A tryptophan on a strand of the ribosomal silencing factor RsfS, from Pseudomonadota, lay where the second and third heavy-chain loops (CDR-H2 and CDR-H3) of an antibody Fv met this target. All structures were modeled, and the effects on binding are estimates that no experiment has tested.

Target: MNTDQITAAVVEAIEDIKGQDIVVLDVSAQSSLFERMVIASADSTRQTKAIAHNVQEKLKEAGIPDQGIEGLASGEWVLLDLGSVIVHVMQPAVRQYYNLEALWSAAADQRSRRQSEA

Starting antibody: VH: EVQLVESGGGLVQPGRSLRLSCTASGFTFSKRFMDWVRQAPGKGLEWVAEIRTATVNYHTEYAESVKGRFTISRDDSKSIVYLQMNSLRTEDTALYYCTRQHQEDDDFPPRHAMDVWGKGTTVTVSS VL: DIQMTQSPSSVSASVGDRVTITCRASQSISNKLNWYQQKPGKAPKLLIYKASSLHSGVPSRFSGSGSGTDFTLTISSLQPEDFASYFCQQGYQAPFTFGGGTKVEME

Numbering is sequential along each chain. Antibody residues are labeled heavy-chain or light-chain; the others, including that tryptophan, Trp77, belong to RsfS.

## Mutant 1

Heavy-chain valine 56, which rested against Trp77 and Leu100 from CDR-H2, was changed to tryptophan. Predicted binding was weaker, and the starting design remained the incumbent, the best so far. The mutant could not be placed reliably on the target, possibly because the indole was too bulky.

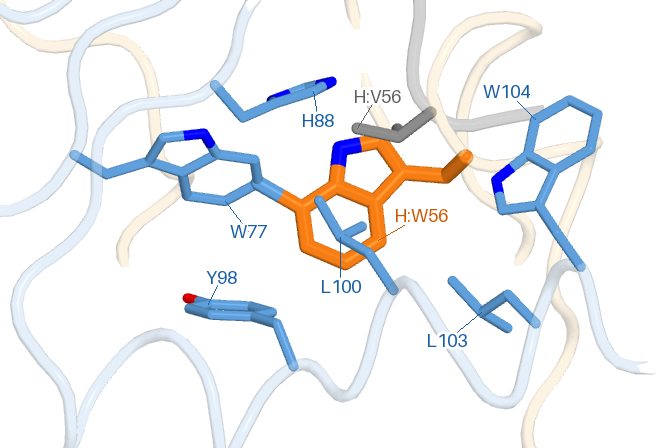
Heavy-chain valine 56 (old, gray) to tryptophan (new, orange), with target residues including Trp77 and Leu100 in blue. These views use one predicted model apiece and draw its polar contacts as dashes; the text counts only contacts that most of the models share.

## Mutant 2

In CDR-H3, heavy-chain histidine 102, which had no persistent target contact, was changed to phenylalanine. The swap was predicted to boost binding and was kept. Phenylalanine found no lasting partner either, and the backbone of light-chain Tyr92 lost its hydrogen bond to Tyr97, so the contacts did not explain the gain.

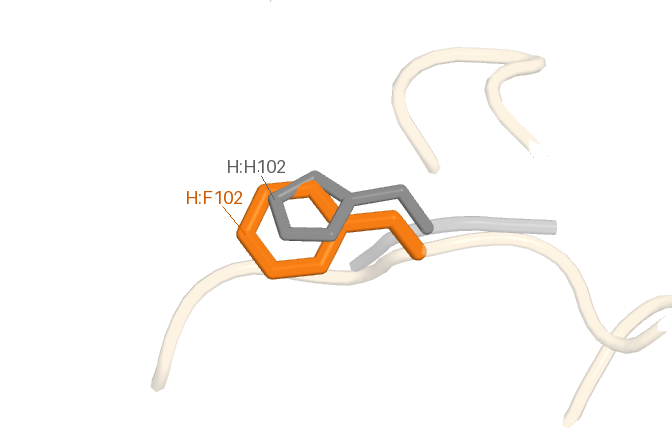
Heavy-chain histidine 102 to phenylalanine, with no target residue near enough to draw.

## Mutant 3

Heavy-chain phenylalanine 108 to glutamate replaced a CDR-H3 ring that lay against Glu70, Trp77 and Leu79. Predicted affinity was far lower, and the incumbent stayed. No dependable bound arrangement emerged. A carboxylate was probably ill suited to a partly hydrophobic patch that already held an acid.

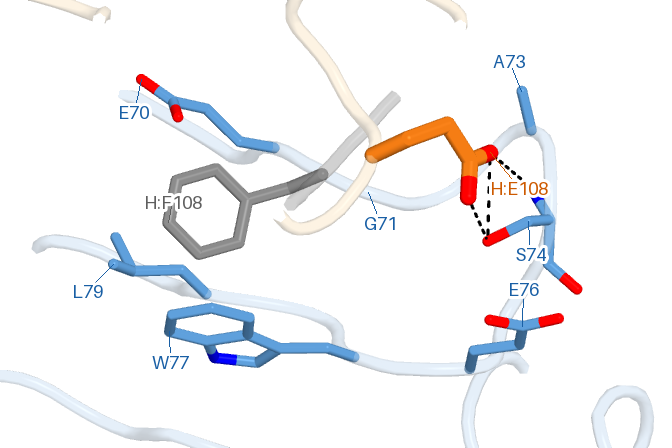
Heavy-chain phenylalanine 108 to glutamate, with Glu70, Trp77 and Leu79.

## Mutant 4

Heavy-chain valine 56, still against Trp77 and Leu100, was changed to leucine. Predicted binding was stronger, making this mutant the incumbent. Leucine touched the same residues, and its longer, flexible side chain may have fitted them more closely.

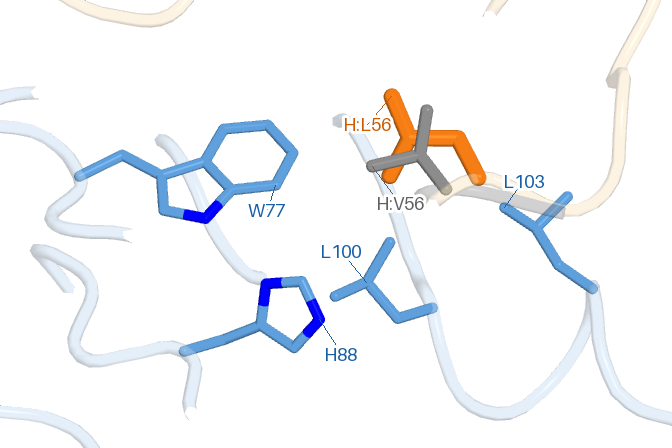
Heavy-chain valine 56 to leucine, beside Trp77, His88 and Leu100.

## Mutant 5

Heavy-chain asparagine 57 to leucine removed a CDR-H2 amide that hydrogen-bonded to the Leu103 backbone and leaned on Trp104. Predicted binding was improved, and the swap was carried forward. Leucine contacted Met37 and Trp104, while heavy-chain Thr55 traded Phe34 for Ile86. In these nonpolar surroundings, hydrophobic packing was apparently worth more than the hydrogen bond.

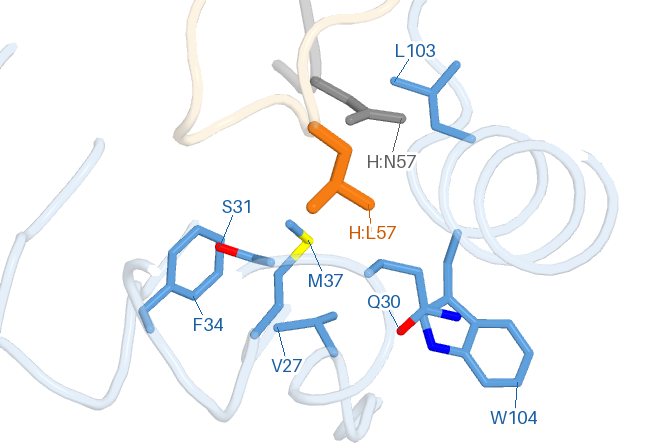
Heavy-chain asparagine 57 to leucine, near Met37, Leu103 and Trp104.

## Mutant 6

Two light-chain swaps came together: lysine 32 to arginine in CDR-L1 and tyrosine 92 to glycine in CDR-L3. The lysine had no stable target contact, and the tyrosine only grazed Tyr97. Predicted affinity was higher, so both were retained.

Arginine lay against Tyr97, as a flat guanidinium group readily does with a ring, while glycine stayed marginal. Heavy-chain Lys31 reached Glu70, heavy-chain Arg52 bonded to the Tyr98 backbone, and heavy-chain Leu56 exchanged Leu100 for His88. Heavy-chain Leu57 left Trp104, and heavy-chain Gln103 lost its bond to Glu70. Neither swap could be credited alone.

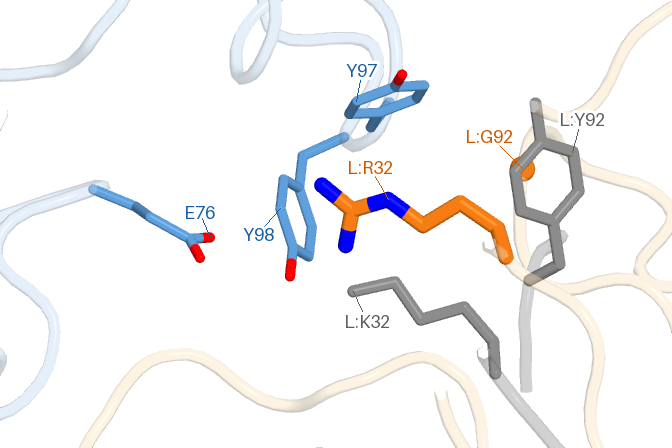
Light-chain lysine 32 to arginine and tyrosine 92 to glycine, with Glu76, Tyr97 and Tyr98.

## Mutant 7

Heavy-chain arginine 52 in CDR-H2, which pressed against Tyr98 and hydrogen-bonded to its backbone, was changed to glutamate. This was predicted to weaken binding greatly and was discarded. Glutamate held no consistent contact, the antibody shifted, and losses included the hydrogen bonds from heavy-chain Glu61 to Asn99 and heavy-chain Asp107 to Gly71. Arginine probably anchored the loop as a hydrogen-bond donor, a role glutamate could not fill.

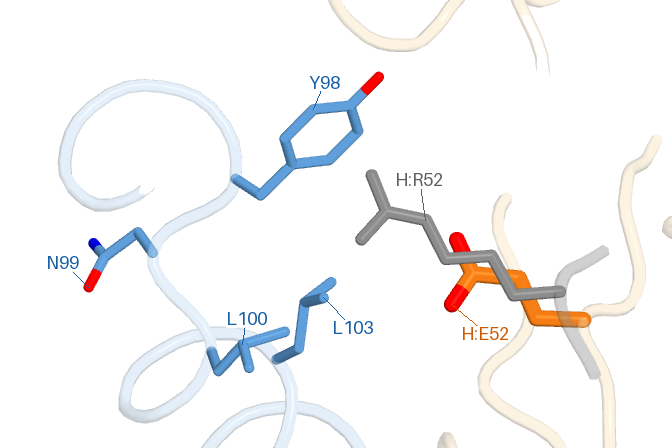
Heavy-chain arginine 52 to glutamate, near Tyr98 and Asn99.

## Mutant 8

Heavy-chain aspartate 107 to glycine deleted a CDR-H3 side chain that hydrogen-bonded to the backbone of Gly71, Leu72 and Ala73. Predicted binding was sharply reduced, and aspartate stayed. Glycine did not engage the target, and contacts with His88 and Asn99 also lapsed. The carboxylate had likely secured this target loop through its backbone amides.

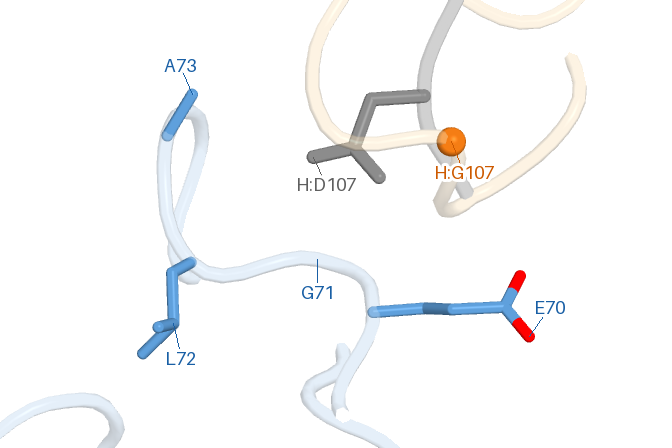
Heavy-chain aspartate 107 to glycine, beside Gly71, Leu72 and Ala73.

## Mutant 9

This mutant paired heavy-chain threonine 55 to methionine with heavy-chain phenylalanine 108 to leucine. The threonine, in CDR-H2, had touched Leu79 and bonded through its backbone to His88; the phenylalanine had covered Glu70, Gly71, Trp77 and Leu79. Predicted binding was essentially unchanged, and neither swap was adopted.

Methionine met Leu79 and Ile86 without the His88 bond. Leucine kept the ring's partners except Gly71 and bonded through its backbone to Ser74. It may have been an adequate substitute, although opposing effects of the two swaps could have canceled.

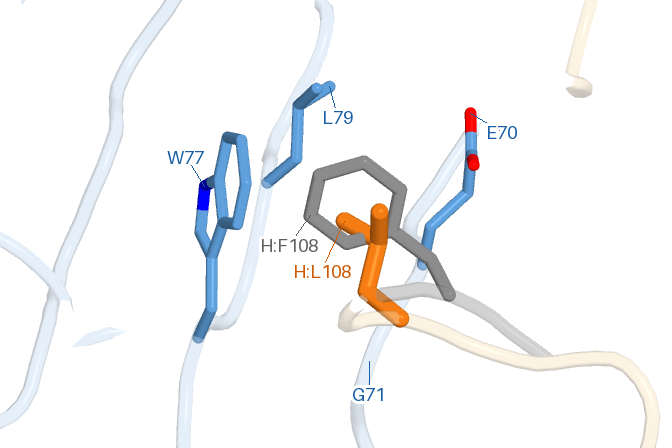
Heavy-chain phenylalanine 108 to leucine, with Glu70, Gly71, Trp77 and Leu79.

## Mutant 10

Heavy-chain histidine 59, a CDR-H2 residue that brushed Asn99, Ala102 and Leu103, was changed to glutamate. Predicted binding was much weaker, leaving the incumbent in place. Glutamate skimmed Tyr98 and Leu100. Although CDR-H3 gained hydrogen bonds, heavy-chain Arg52 lost its bond to Tyr98 and heavy-chain Glu61 its bond to Asn99, suggesting that the added charge disturbed its neighbors.

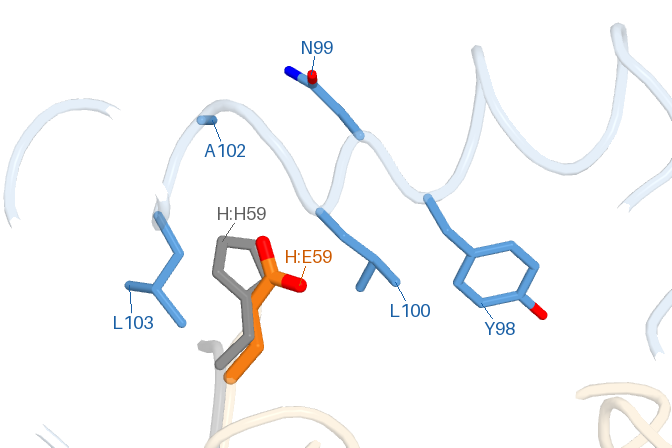
Heavy-chain histidine 59 to glutamate, near Tyr98, Asn99 and Leu103.

## Mutant 11

Heavy-chain leucine 56, then in contact with Trp77 and His88, was changed to phenylalanine. The swap was predicted to diminish binding substantially and was dropped. The ring kept both partners and added Leu79 and Leu100, so broader contact did not ensure a better fit. Together with the tryptophan result, this suggested a site suited to a medium aliphatic side chain over a rigid aromatic one.

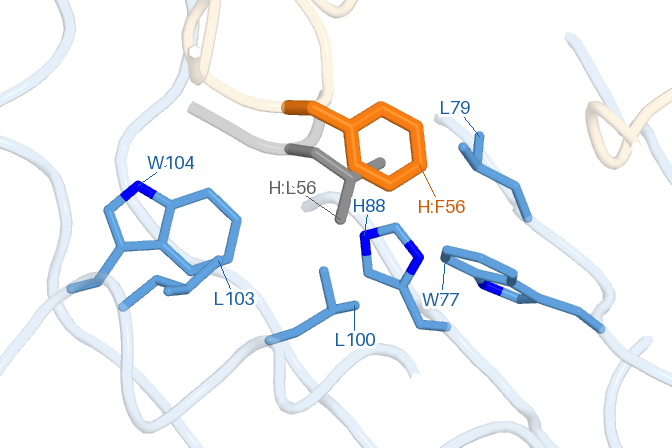
Heavy-chain leucine 56 to phenylalanine, among Trp77, Leu79, His88 and Leu100.

## Mutant 12

Heavy-chain phenylalanine 108 to valine shortened the side chain spanning Glu70, Gly71, Trp77 and Leu79. The incumbent stood, as predicted affinity was much lower. Valine made only glancing contact with Glu76, though heavy-chain Lys31 gained a salt bridge to Glu70. Unlike leucine, valine seemed too short to reach Trp77 and Leu79.

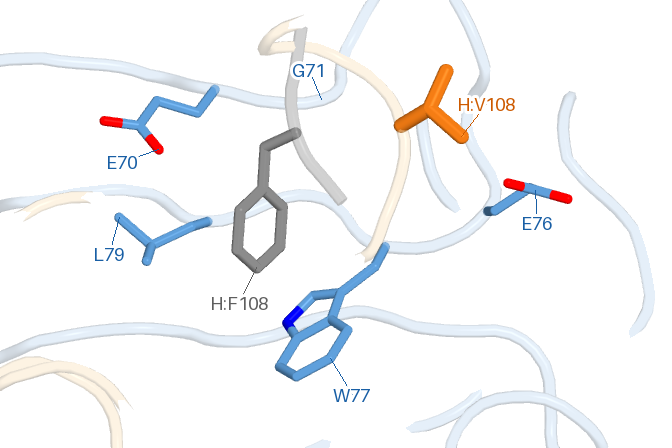
Heavy-chain phenylalanine 108 to valine, with Glu76, Trp77 and Leu79.

## Mutant 13

Light-chain glycine 91, a CDR-L3 residue without a regular target partner, was changed to alanine. This was predicted to strengthen binding, and the mutant became the incumbent. The alanine backbone hydrogen-bonded to Tyr97, which also gained packing and a hydrogen bond from heavy-chain His112. Heavy-chain Pro109 reached Glu76, while the Asn99 bond was lost. The methyl group may have steadied the loop in a shape that suited Tyr97.

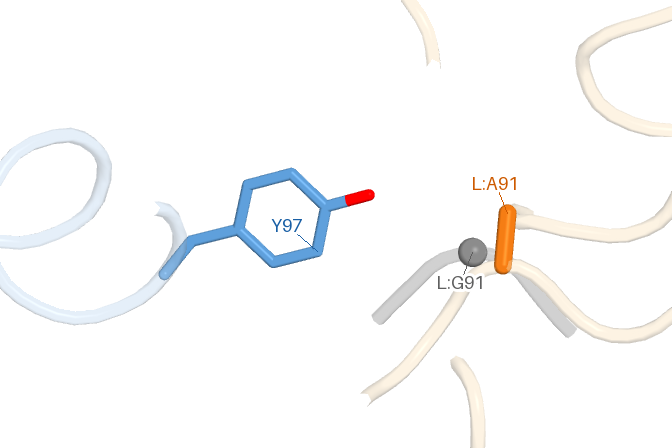
Light-chain glycine 91 to alanine, beside Tyr97.

## Mutant 14

Heavy-chain leucine 57, by then nestled against Val27, Phe34 and Met37, was returned to asparagine. Predicted binding was far weaker, so leucine remained. Asparagine hydrogen-bonded to Ser31 and the Gln30 backbone and touched Trp104, but heavy-chain Thr55 and Leu56 both lost His88. Polar bonds again appeared a poor exchange for hydrophobic packing here.

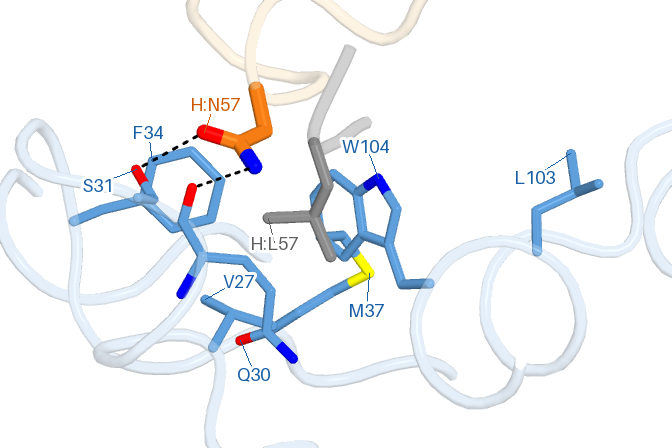
Heavy-chain leucine 57 to asparagine, with Val27, Gln30, Ser31, Phe34 and Met37.

## Mutant 15

Heavy-chain aspartate 105 to asparagine neutralized a CDR-H3 residue that lightly touched Ala73. Predicted affinity was about the same, and the swap was not kept. Asparagine touched Ala73 just as lightly, and heavy-chain Pro109 lost Glu76. This peripheral charge probably mattered little.

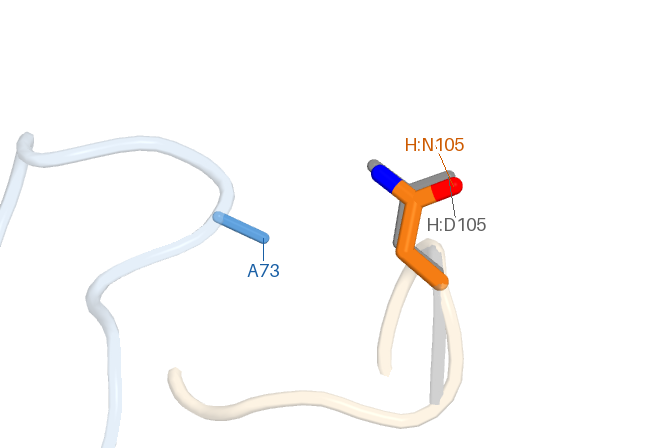
Heavy-chain aspartate 105 to asparagine, near Ala73.

## What the predictions favored

Mutant 13 was the best design, with predicted binding far stronger than at the start. It had acquired heavy-chain Leu56, Leu57 and Phe102 and light-chain Arg32, Ala91 and Gly92.

Final antibody: VH: EVQLVESGGGLVQPGRSLRLSCTASGFTFSKRFMDWVRQAPGKGLEWVAEIRTATLLYHTEYAESVKGRFTISRDDSKSIVYLQMNSLRTEDTALYYCTRQFQEDDDFPPRHAMDVWGKGTTVTVSS VL: DIQMTQSPSSVSASVGDRVTITCRASQSISNRLNWYQQKPGKAPKLLIYKASSLHSGVPSRFSGSGSGTDFTLTISSLQPEDFASYFCQQAGQAPFTFGGGTKVEME

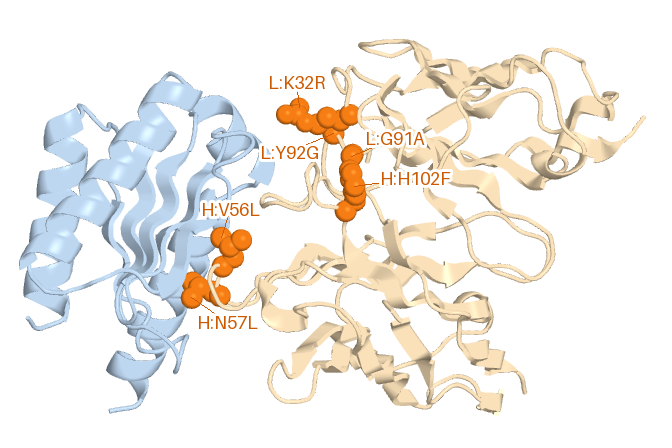
The final complex, with RsfS pale blue, the antibody pale orange and side chains that differ from the start as orange spheres.

The predictions favored hydrophobic side chains of suitable size: phenylalanine, or possibly leucine, at heavy-chain 108 against Trp77 and Leu79; leucine at heavy-chain 56 against Trp77 and His88; and leucine at heavy-chain 57 against Val27, Phe34 and Met37. They also favored polar anchors on the target backbone, heavy-chain Asp107 at Gly71 to Ala73 and heavy-chain Arg52 at Tyr98. Around Tyr97 they preferred light-chain Ala91, with light-chain Arg32 and Gly92 supported only as a pair. Heavy-chain Phe102 helped for no evident reason.

On the heavy chain, the predictions disfavored glutamate at 52, 59 or 108, aromatic bulk at 56, asparagine at 57, and side chains as short as glycine at 107 or valine at 108.